Sequence Changes in a Minibinder Against the Terminase Small Subunit of Rhodovirinae

The most distinctive residue of the site was a phenylalanine of the target, set among alanines and methionines in a greasy pocket between helices. It belonged to the terminase small subunit of Rhodovirinae, or possibly to one domain of it; in tailed phages, this protein helps to recognize viral DNA for packaging. The binder was a 64-residue minibinder.

Target sequence: MDLYNASLGEEEPETIELTHEQYEEAKAHFADIIAKGEAARRLAENDDFKLLIMQGYFVDEPSRMAELLSSGRLNDKVADDCTESIKAVGKFRNYMKNIVEQSNMAQDELKGLEEARDLAIKEAAGE

Starting design: DEEIEELRAMIRQESREAMAYLRRLDEKRKASGDNGGLIRVPLREYTLDSFSDEELREVLNLFA

Folding the sequences together gives this model.
């Protein structure tokens, strides 16, 4: 019985096959990414990082630079340097966010790997 | 809003890279001829619903 459109079996995801050794290798790969996300979250709670980076570099420095720019007292070269320094803050903040976001994605990938392994175990036992 | 869409684009790119990594492991297995104990892993690409806006906002706020 064929069902059409959003029904069962319309489209199967691409599937690859791993040996058990490769499964463990893939788990370790995503676990390393997760560990980096955990490290980033620990930094976010660290008092020195909060003082110097989260408050100092991410907030205080760009605020100071923006006030200097708005004053109209900077020559063009100093103003351009100031603008580039503000952009650098954003890039560093995005780098930290990306580490955490990659870690969240890696957790989903690891869950998918574990589900595939559990299914393989069930299929072997139920034969 | 714009930040959420940027994170979703980043997740989509990272999903594609994870798929490429897994495909490379599969290609190595095929090249070695190893057929024992195979685990069938579906490759899933990030969809717009993979992470909620709340989950993504948590990431955005972590370093705010």
């Amino acid at each position: 019985m064929d069902l059409y459109n959003a029904s069962l079996g319309e489209e199967e995801p691409e599937t690859i096959e791993l040996t058990h050794e490769q499964y463990e290798e893939a788990k370790a790969h995503f676990a390393d990414i997760i560990a980096k996300g955990e490290a980033a979250r620990r930094l976010a709670e660290n008092d020195d990082f909060k003082l110097l980076i989260m408050q100092g570099y991410f907030v205080d420095e760009p605020s100071r630079m923006a006030e200097l720019l708005s004053s109209g007292r900077l020559n063009d070269k100093v103003a351009d340097d100031c603008t580039e320094s503000i952009k650098a803050v954003g890039k560093f903040r995005n780098y930290m966010k990306n580490i955490v976001e990659q870690s969240n994605m890696a957790q989903d990938e690891l869950k998918g790997l574990e589900e595939a392994r559990d299914l393989a175990i069930k299929e072997a036992a139920g034969e | 809003d714009e930040e959420i869409e940027e994170l979703r684009a980043m997740i989509r790119q990272e999903s594609r890279e994870a798929m490429a990594y897994l495909r490379r492991l599969d290609e190595k297995r095929k090249a070695s001829g190893d057929n024992g104990g195979l685990i069938r892993v579906p490759l899933r690409e990030y969809t717009l619903d993979s992470f909620s806006d709340e989950e993504l906002r948590e990431v955005l706020n972590l370093f705010a």

The phenylalanine was F49 of the target, and binder residue F63, near the C-terminus, reached into its pocket. The binder's first helix lay along the target's helices, its short strand paired with the target strand containing I16 and L18, and its second helix sat near K97 and V100. All structures and all effects on binding were computed, the latter from a structure prediction model's scoring of the interface, and nothing was measured.

The first variant carried one change, Y21F, and was predicted to be affinity-neutral. Y21, on the binder's first helix, had rested against A26 and H29 of the target. F21 kept both contacts and added F30. The ring probably supplied most of what mattered here, with the hydroxyl contributing little. The starting design remained the best design so far.

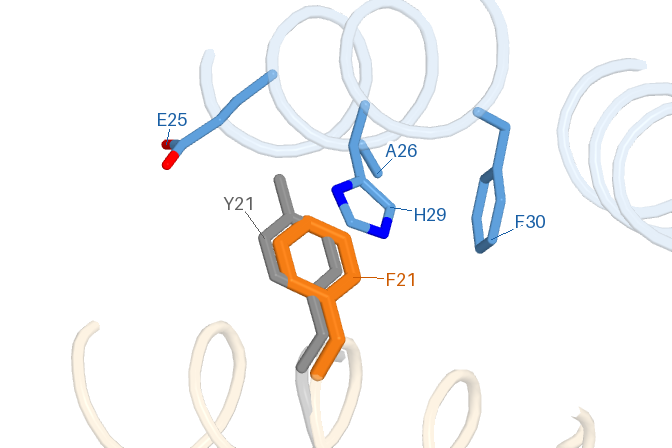
Y21F in close-up, with the old side chain in gray, the new one in orange and target residues E25, A26, H29 and F30 in blue. Dashes in these pictures mark polar contacts in a single prediction; only those that persist from model to model count as bonds in the text.

The next variant combined E3D, L22F and L43I, and was computed to be neutral for binding. On the first helix, D3 lost a marginal contact with K97 of the target, while F22 kept I16 and gained F30 and L113. In the loop after the strand, I43 kept its backbone pairing with E14 and its contact with I16. The larger ring at 22 may have been offset by contacts lost nearby, including that of binder L25 with A26. The starting design was retained.

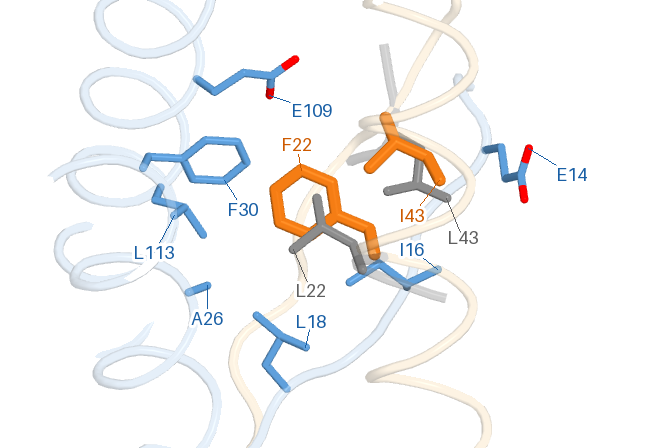
L22F and L43I beside target residues E14, I16, L18, A26, F30, E109 and L113.

In the A18E variant, the bond with the target was modelled as about as strong as in the best design so far. A18, on the first helix, had touched F30 and E109 of the target. E18 kept F30, gave up E109 and formed a hydrogen bond to H29. That new polar contact was perhaps balanced by the losses, which included the contact of binder F63 with F58. The change was not carried forward.

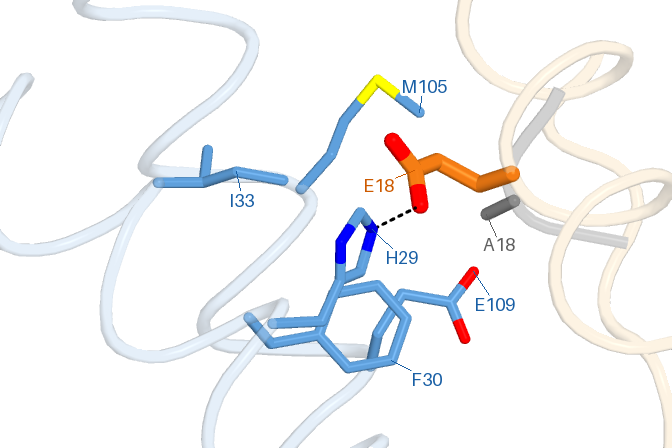
A18E beside target residues H29, F30, I33, M105 and E109.

M19R, Y21F and F51Y were then made together, and the variant was predicted to be affinity-enhancing. Position 19 had no lasting contact with the target before or after. F21 again touched A26, H29 and F30. In the loop before the second helix, F51 had lain against N104, M105 and D108; Y51 kept M105 and hydrogen-bonded to D108. A hydroxyl able to pair with an acid may have helped, but the gain could not be assigned to one change, and Y21F alone had been neutral. All three were carried forward in the new best design so far.

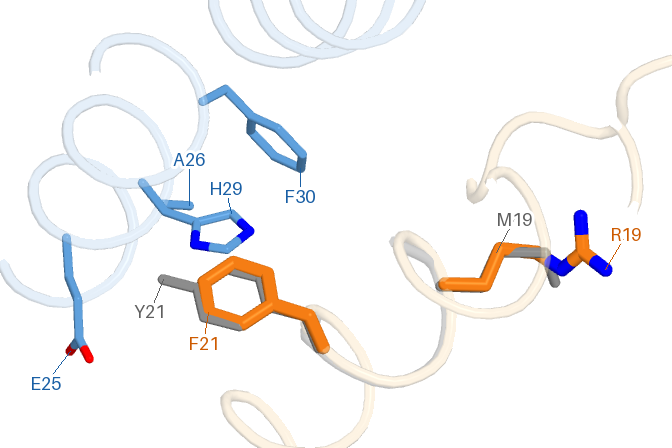
Y21F and M19R beside target residues E25, A26, H29 and F30.

The variant with G37S, P42S and Y46R was computed to be destabilizing for binding. S37 was as loosely placed near L18, T19 and H20 as the glycine had been, and S42 lost the proline's contact with P13 of the target. Y46, in the loop after the strand, had rested on M105 and hydrogen-bonded to E109; R46 only grazed these residues. Losing the aromatic ring may have cost more than a positive charge near acids returned, although the three changes were not separated. The best design so far was unchanged.

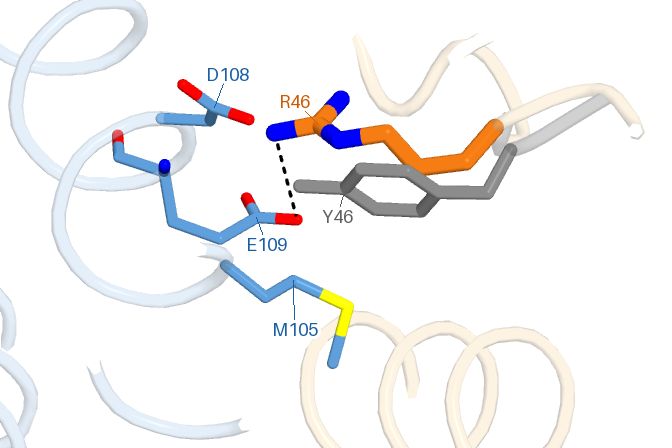
Y46R beside target residues M105, D108 and E109.

In the E14D variant, the bond with the target was predicted to be about as strong as in the best design so far. E14, on the first helix, had lain against Q102 and M105 of the target. D14 kept both and added hydrogen bonds to N98 and Q102, but its negative charge sat near that of E101. Repulsion between the two acids may have cancelled the benefit. The glutamate was kept.

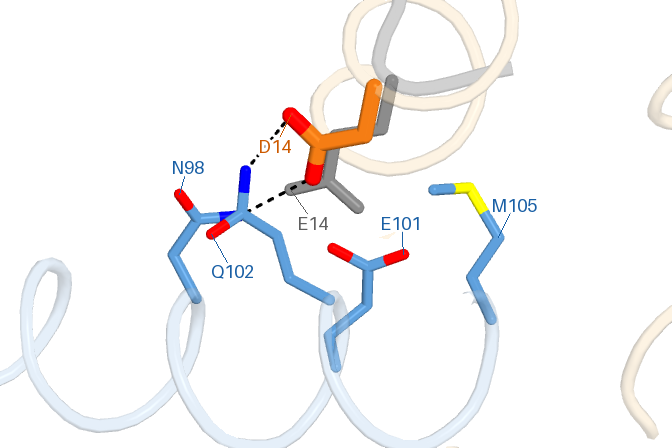
E14D beside target residues N98, E101, Q102 and M105.

R44L, V59F and F63V were combined next, and the variant was predicted to be strongly affinity-reducing. In the loop after the strand, L44 lost most of the arginine's contact with D108 and E109. On the second helix, the residue at 59 moved from K97 and V100 to E101 and N104. F63 had touched A40, A44, F49, M96, K97 and V100; V63 kept only K97. The smaller side chain probably left the pocket poorly filled, but the other changes may have shared in the loss. None was carried forward.

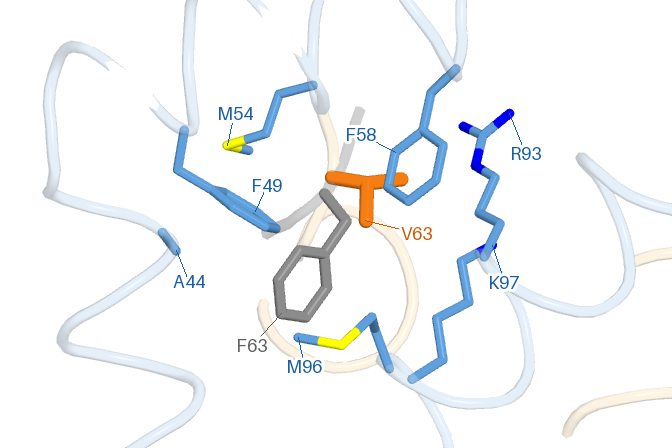
F63V beside target residues A44, F49, M54, F58, R93, M96 and K97.

The L60D variant was computed to be neutral for binding. L60, on the second helix, had rested against K97 of the target, and D60 formed a salt bridge with the same lysine. One kind of contact seems to have replaced another at little net cost, even though binder L7 lost E101 and L62 lost A44. The leucine was retained.

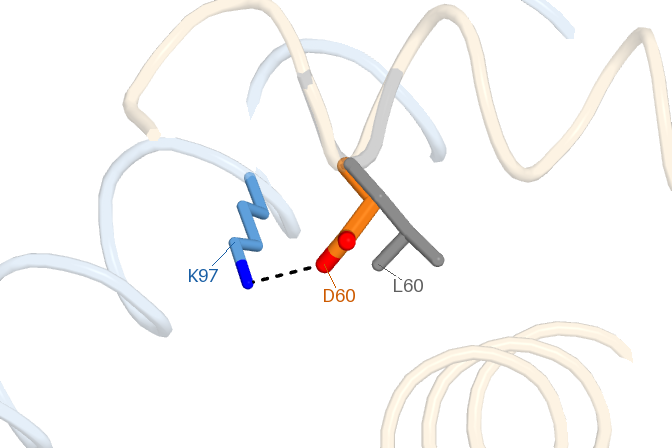
L60D beside target residue K97.

In the F21Y variant, which restored the original tyrosine, the bond with the target was modelled as about as strong as in the best design so far. Y21 kept A26 and H29 and lost F30. This agreed with the earlier exchange in the other direction: either aromatic ring appeared to serve. F21 stayed in place.

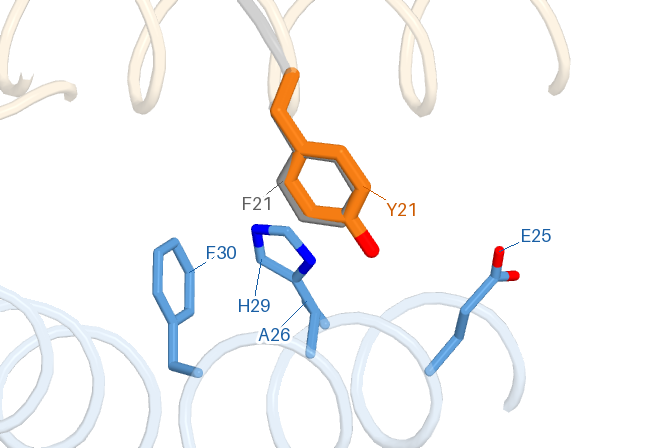
F21Y beside target residues E25, A26, H29 and F30.

The R44M variant was predicted to be affinity-neutral. R44 had lain against D108 and E109 of the target; M44 kept both contacts and added Y4. A long, flexible side chain may have been enough at this point, with or without a charge. The arginine was kept.

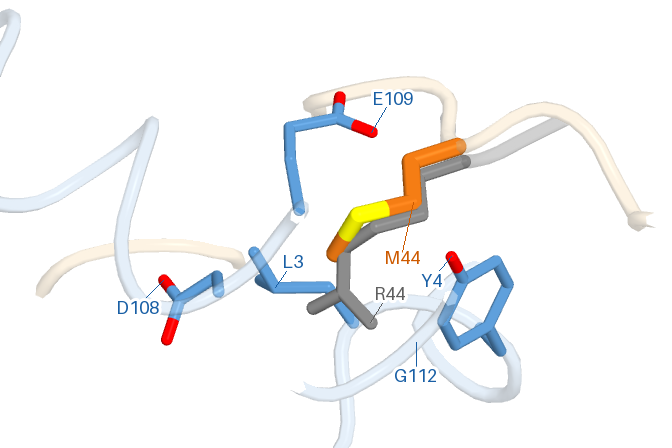
R44M beside target residues L3, Y4, D108, E109 and G112.

The variant combining L25I, Y46M and F63V was computed to be strongly destabilizing for binding. On the first helix, I25 kept its backbone hydrogen bond to Q22 and its contacts with L18 and A26. M46 kept M105 but lost the tyrosine's hydrogen bond to E109. V63 was left with only slight contact with M54 and K97. As in the earlier variant containing F63V, the pocket was probably underfilled, though the change was again not isolated. The best design so far stood.

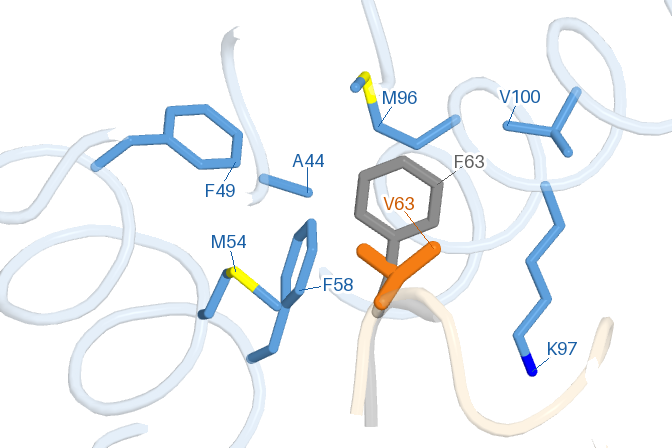
F63V beside target residues A44, F49, M54, F58, M96, K97 and V100.

In the variant with E6I, F21I and L56F, the bond with the target was predicted to be weaker than in the best design so far. I6 and F56 lost the slight contacts their predecessors had made with N94 and E101. I21 kept H29 but lost A26 and F30. Isoleucine lacks the flat aromatic face shared by phenylalanine and tyrosine, which may explain part of the loss. All three changes were set aside.

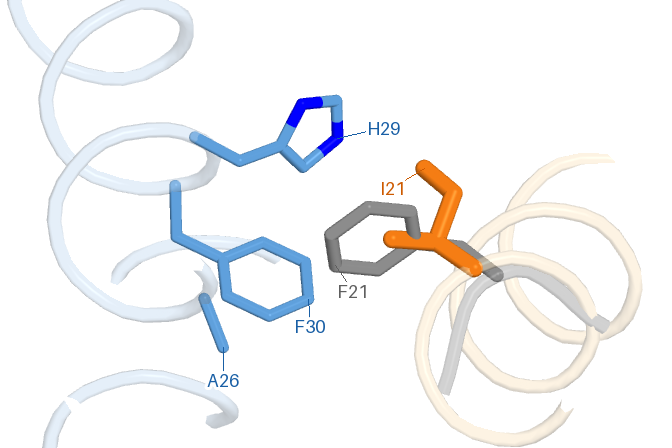
F21I beside target residues A26, H29 and F30.

The E14N variant was predicted to be affinity-enhancing. N14 kept the glutamate's contacts with Q102 and M105 of the target and added hydrogen bonds to N98, E101 and Q102. Unlike glutamate or aspartate, asparagine brings no negative charge close to E101, which probably explains why it did better than either. As the only change made, E14N could be credited with the gain, and it was carried forward in the new best design so far.

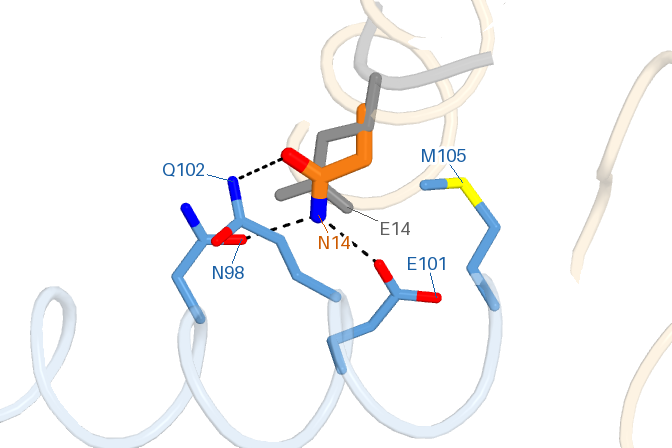
E14N beside target residues N98, E101, Q102 and M105.

L7E, R29E and L62V were made together, and the variant was computed to be destabilizing for binding. E7 placed an acid near E101 of the target. R29, late in the first helix, had formed a salt bridge with E17, hydrogen-bonded to its backbone and touched L18 and T19; E29 made no lasting contact. V62 exchanged R41 and A44 for V100. The reversed charge at 29 was the likeliest cause, but the variant did not isolate it. The previous residues were retained.

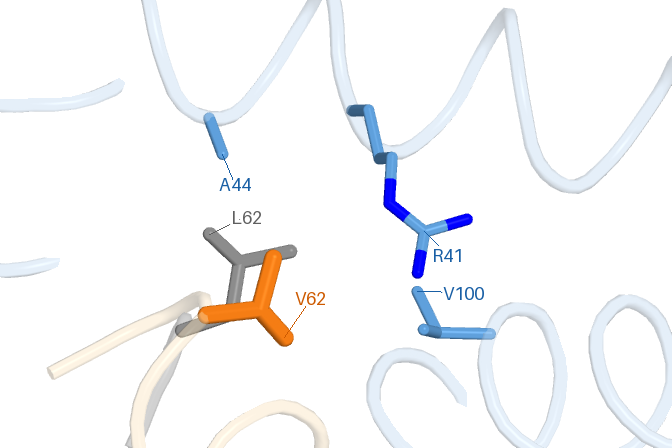
L62V beside target residues R41, A44 and V100.

In the R40K variant, the bond with the target was modelled as about as strong as in the best design so far. R40, on the binder's strand, had lain against E17 of the target, and K40 settled against T15 instead. The positive charge was preserved, and the shift in contact seemed to matter little. The arginine stayed.

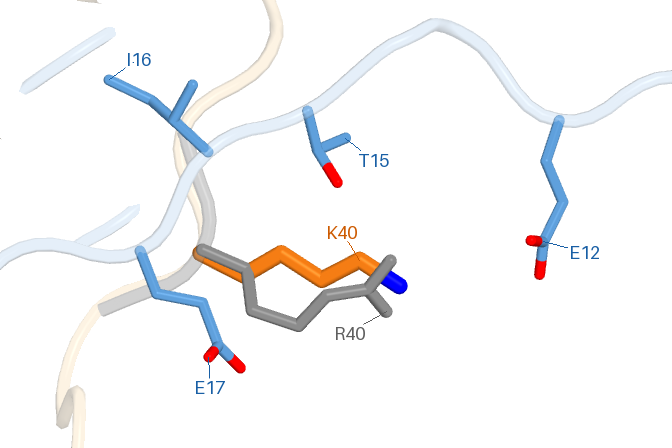
R40K beside target residues E12, T15, I16 and E17.

The variant with R40P, R57E and L62I was predicted to be affinity-neutral. P40 made only loose contact with the target around T15 to E17, and position 57 had no lasting contact before or after. Near the C-terminus, I62 kept R41 and A44 and added V100. Isoleucine and leucine are similar in size and greasiness, which may be why this exchange was tolerated. No change was carried forward.

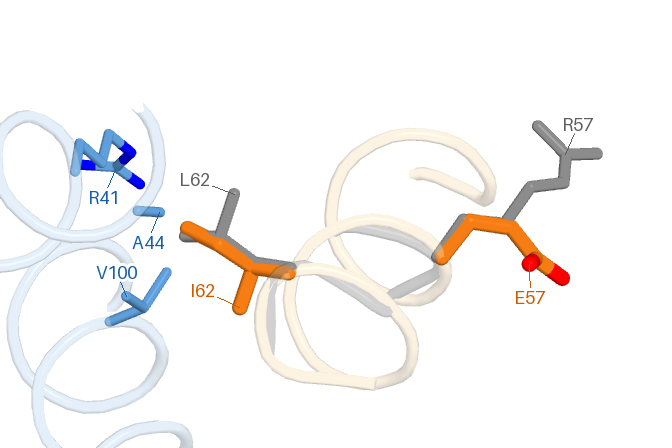
L62I and R57E beside target residues R41, A44 and V100.

The best design overall was therefore the E14N variant, which also carried M19R, Y21F and F51Y. It was predicted to bind far better than the starting design, with a confidently modelled interface. Whether it binds in reality is unknown.

Final design: DEEIEELRAMIRQNSREARAFLRRLDEKRKASGDNGGLIRVPLREYTLDSYSDEELREVLNLFA

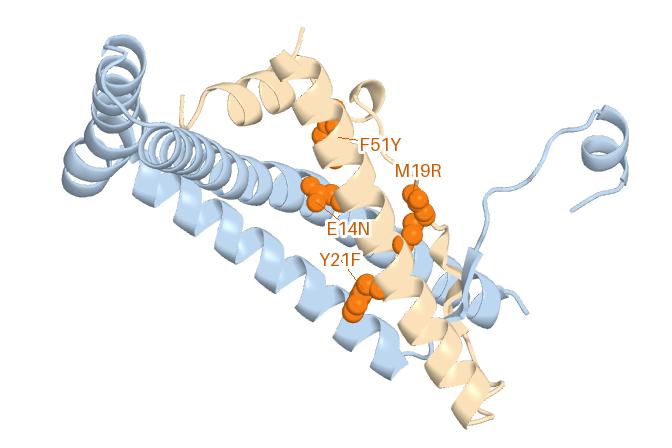
The whole final complex, with the target in pale blue, the binder in pale orange and the side chains that differ from the start shown as orange spheres.

Taken together, the predictions favored a binder that paired its strand with the target's edge at E14, I16 and L18, through the backbones of I39, V41 and L43. Beside this strand, they favored a positive side chain at 29 to meet E17; the acid tried there appeared only in a weaker combination. At 14, they favored a small, neutral, polar side chain able to hydrogen-bond with N98, E101 and Q102, and acids were best avoided so close to E101. At 21, either phenylalanine or tyrosine suited A26 and H29, while isoleucine was tried only in a weaker combination. At 63, a large aromatic side chain was favored for the pocket around A40, A44, F49 and M96: valine appeared in both of the strongly weakened variants, though never alone. Tyrosine at 46 was also the safer choice near M105 and E109, with the same reservation. Tyrosine at 51 belonged to an improved combination, so its own share remained uncertain. Positions 40 and 60 tolerated quite different side chains, and 44 accepted methionine as readily as arginine, so the predictions gave little reason to concentrate further effort there.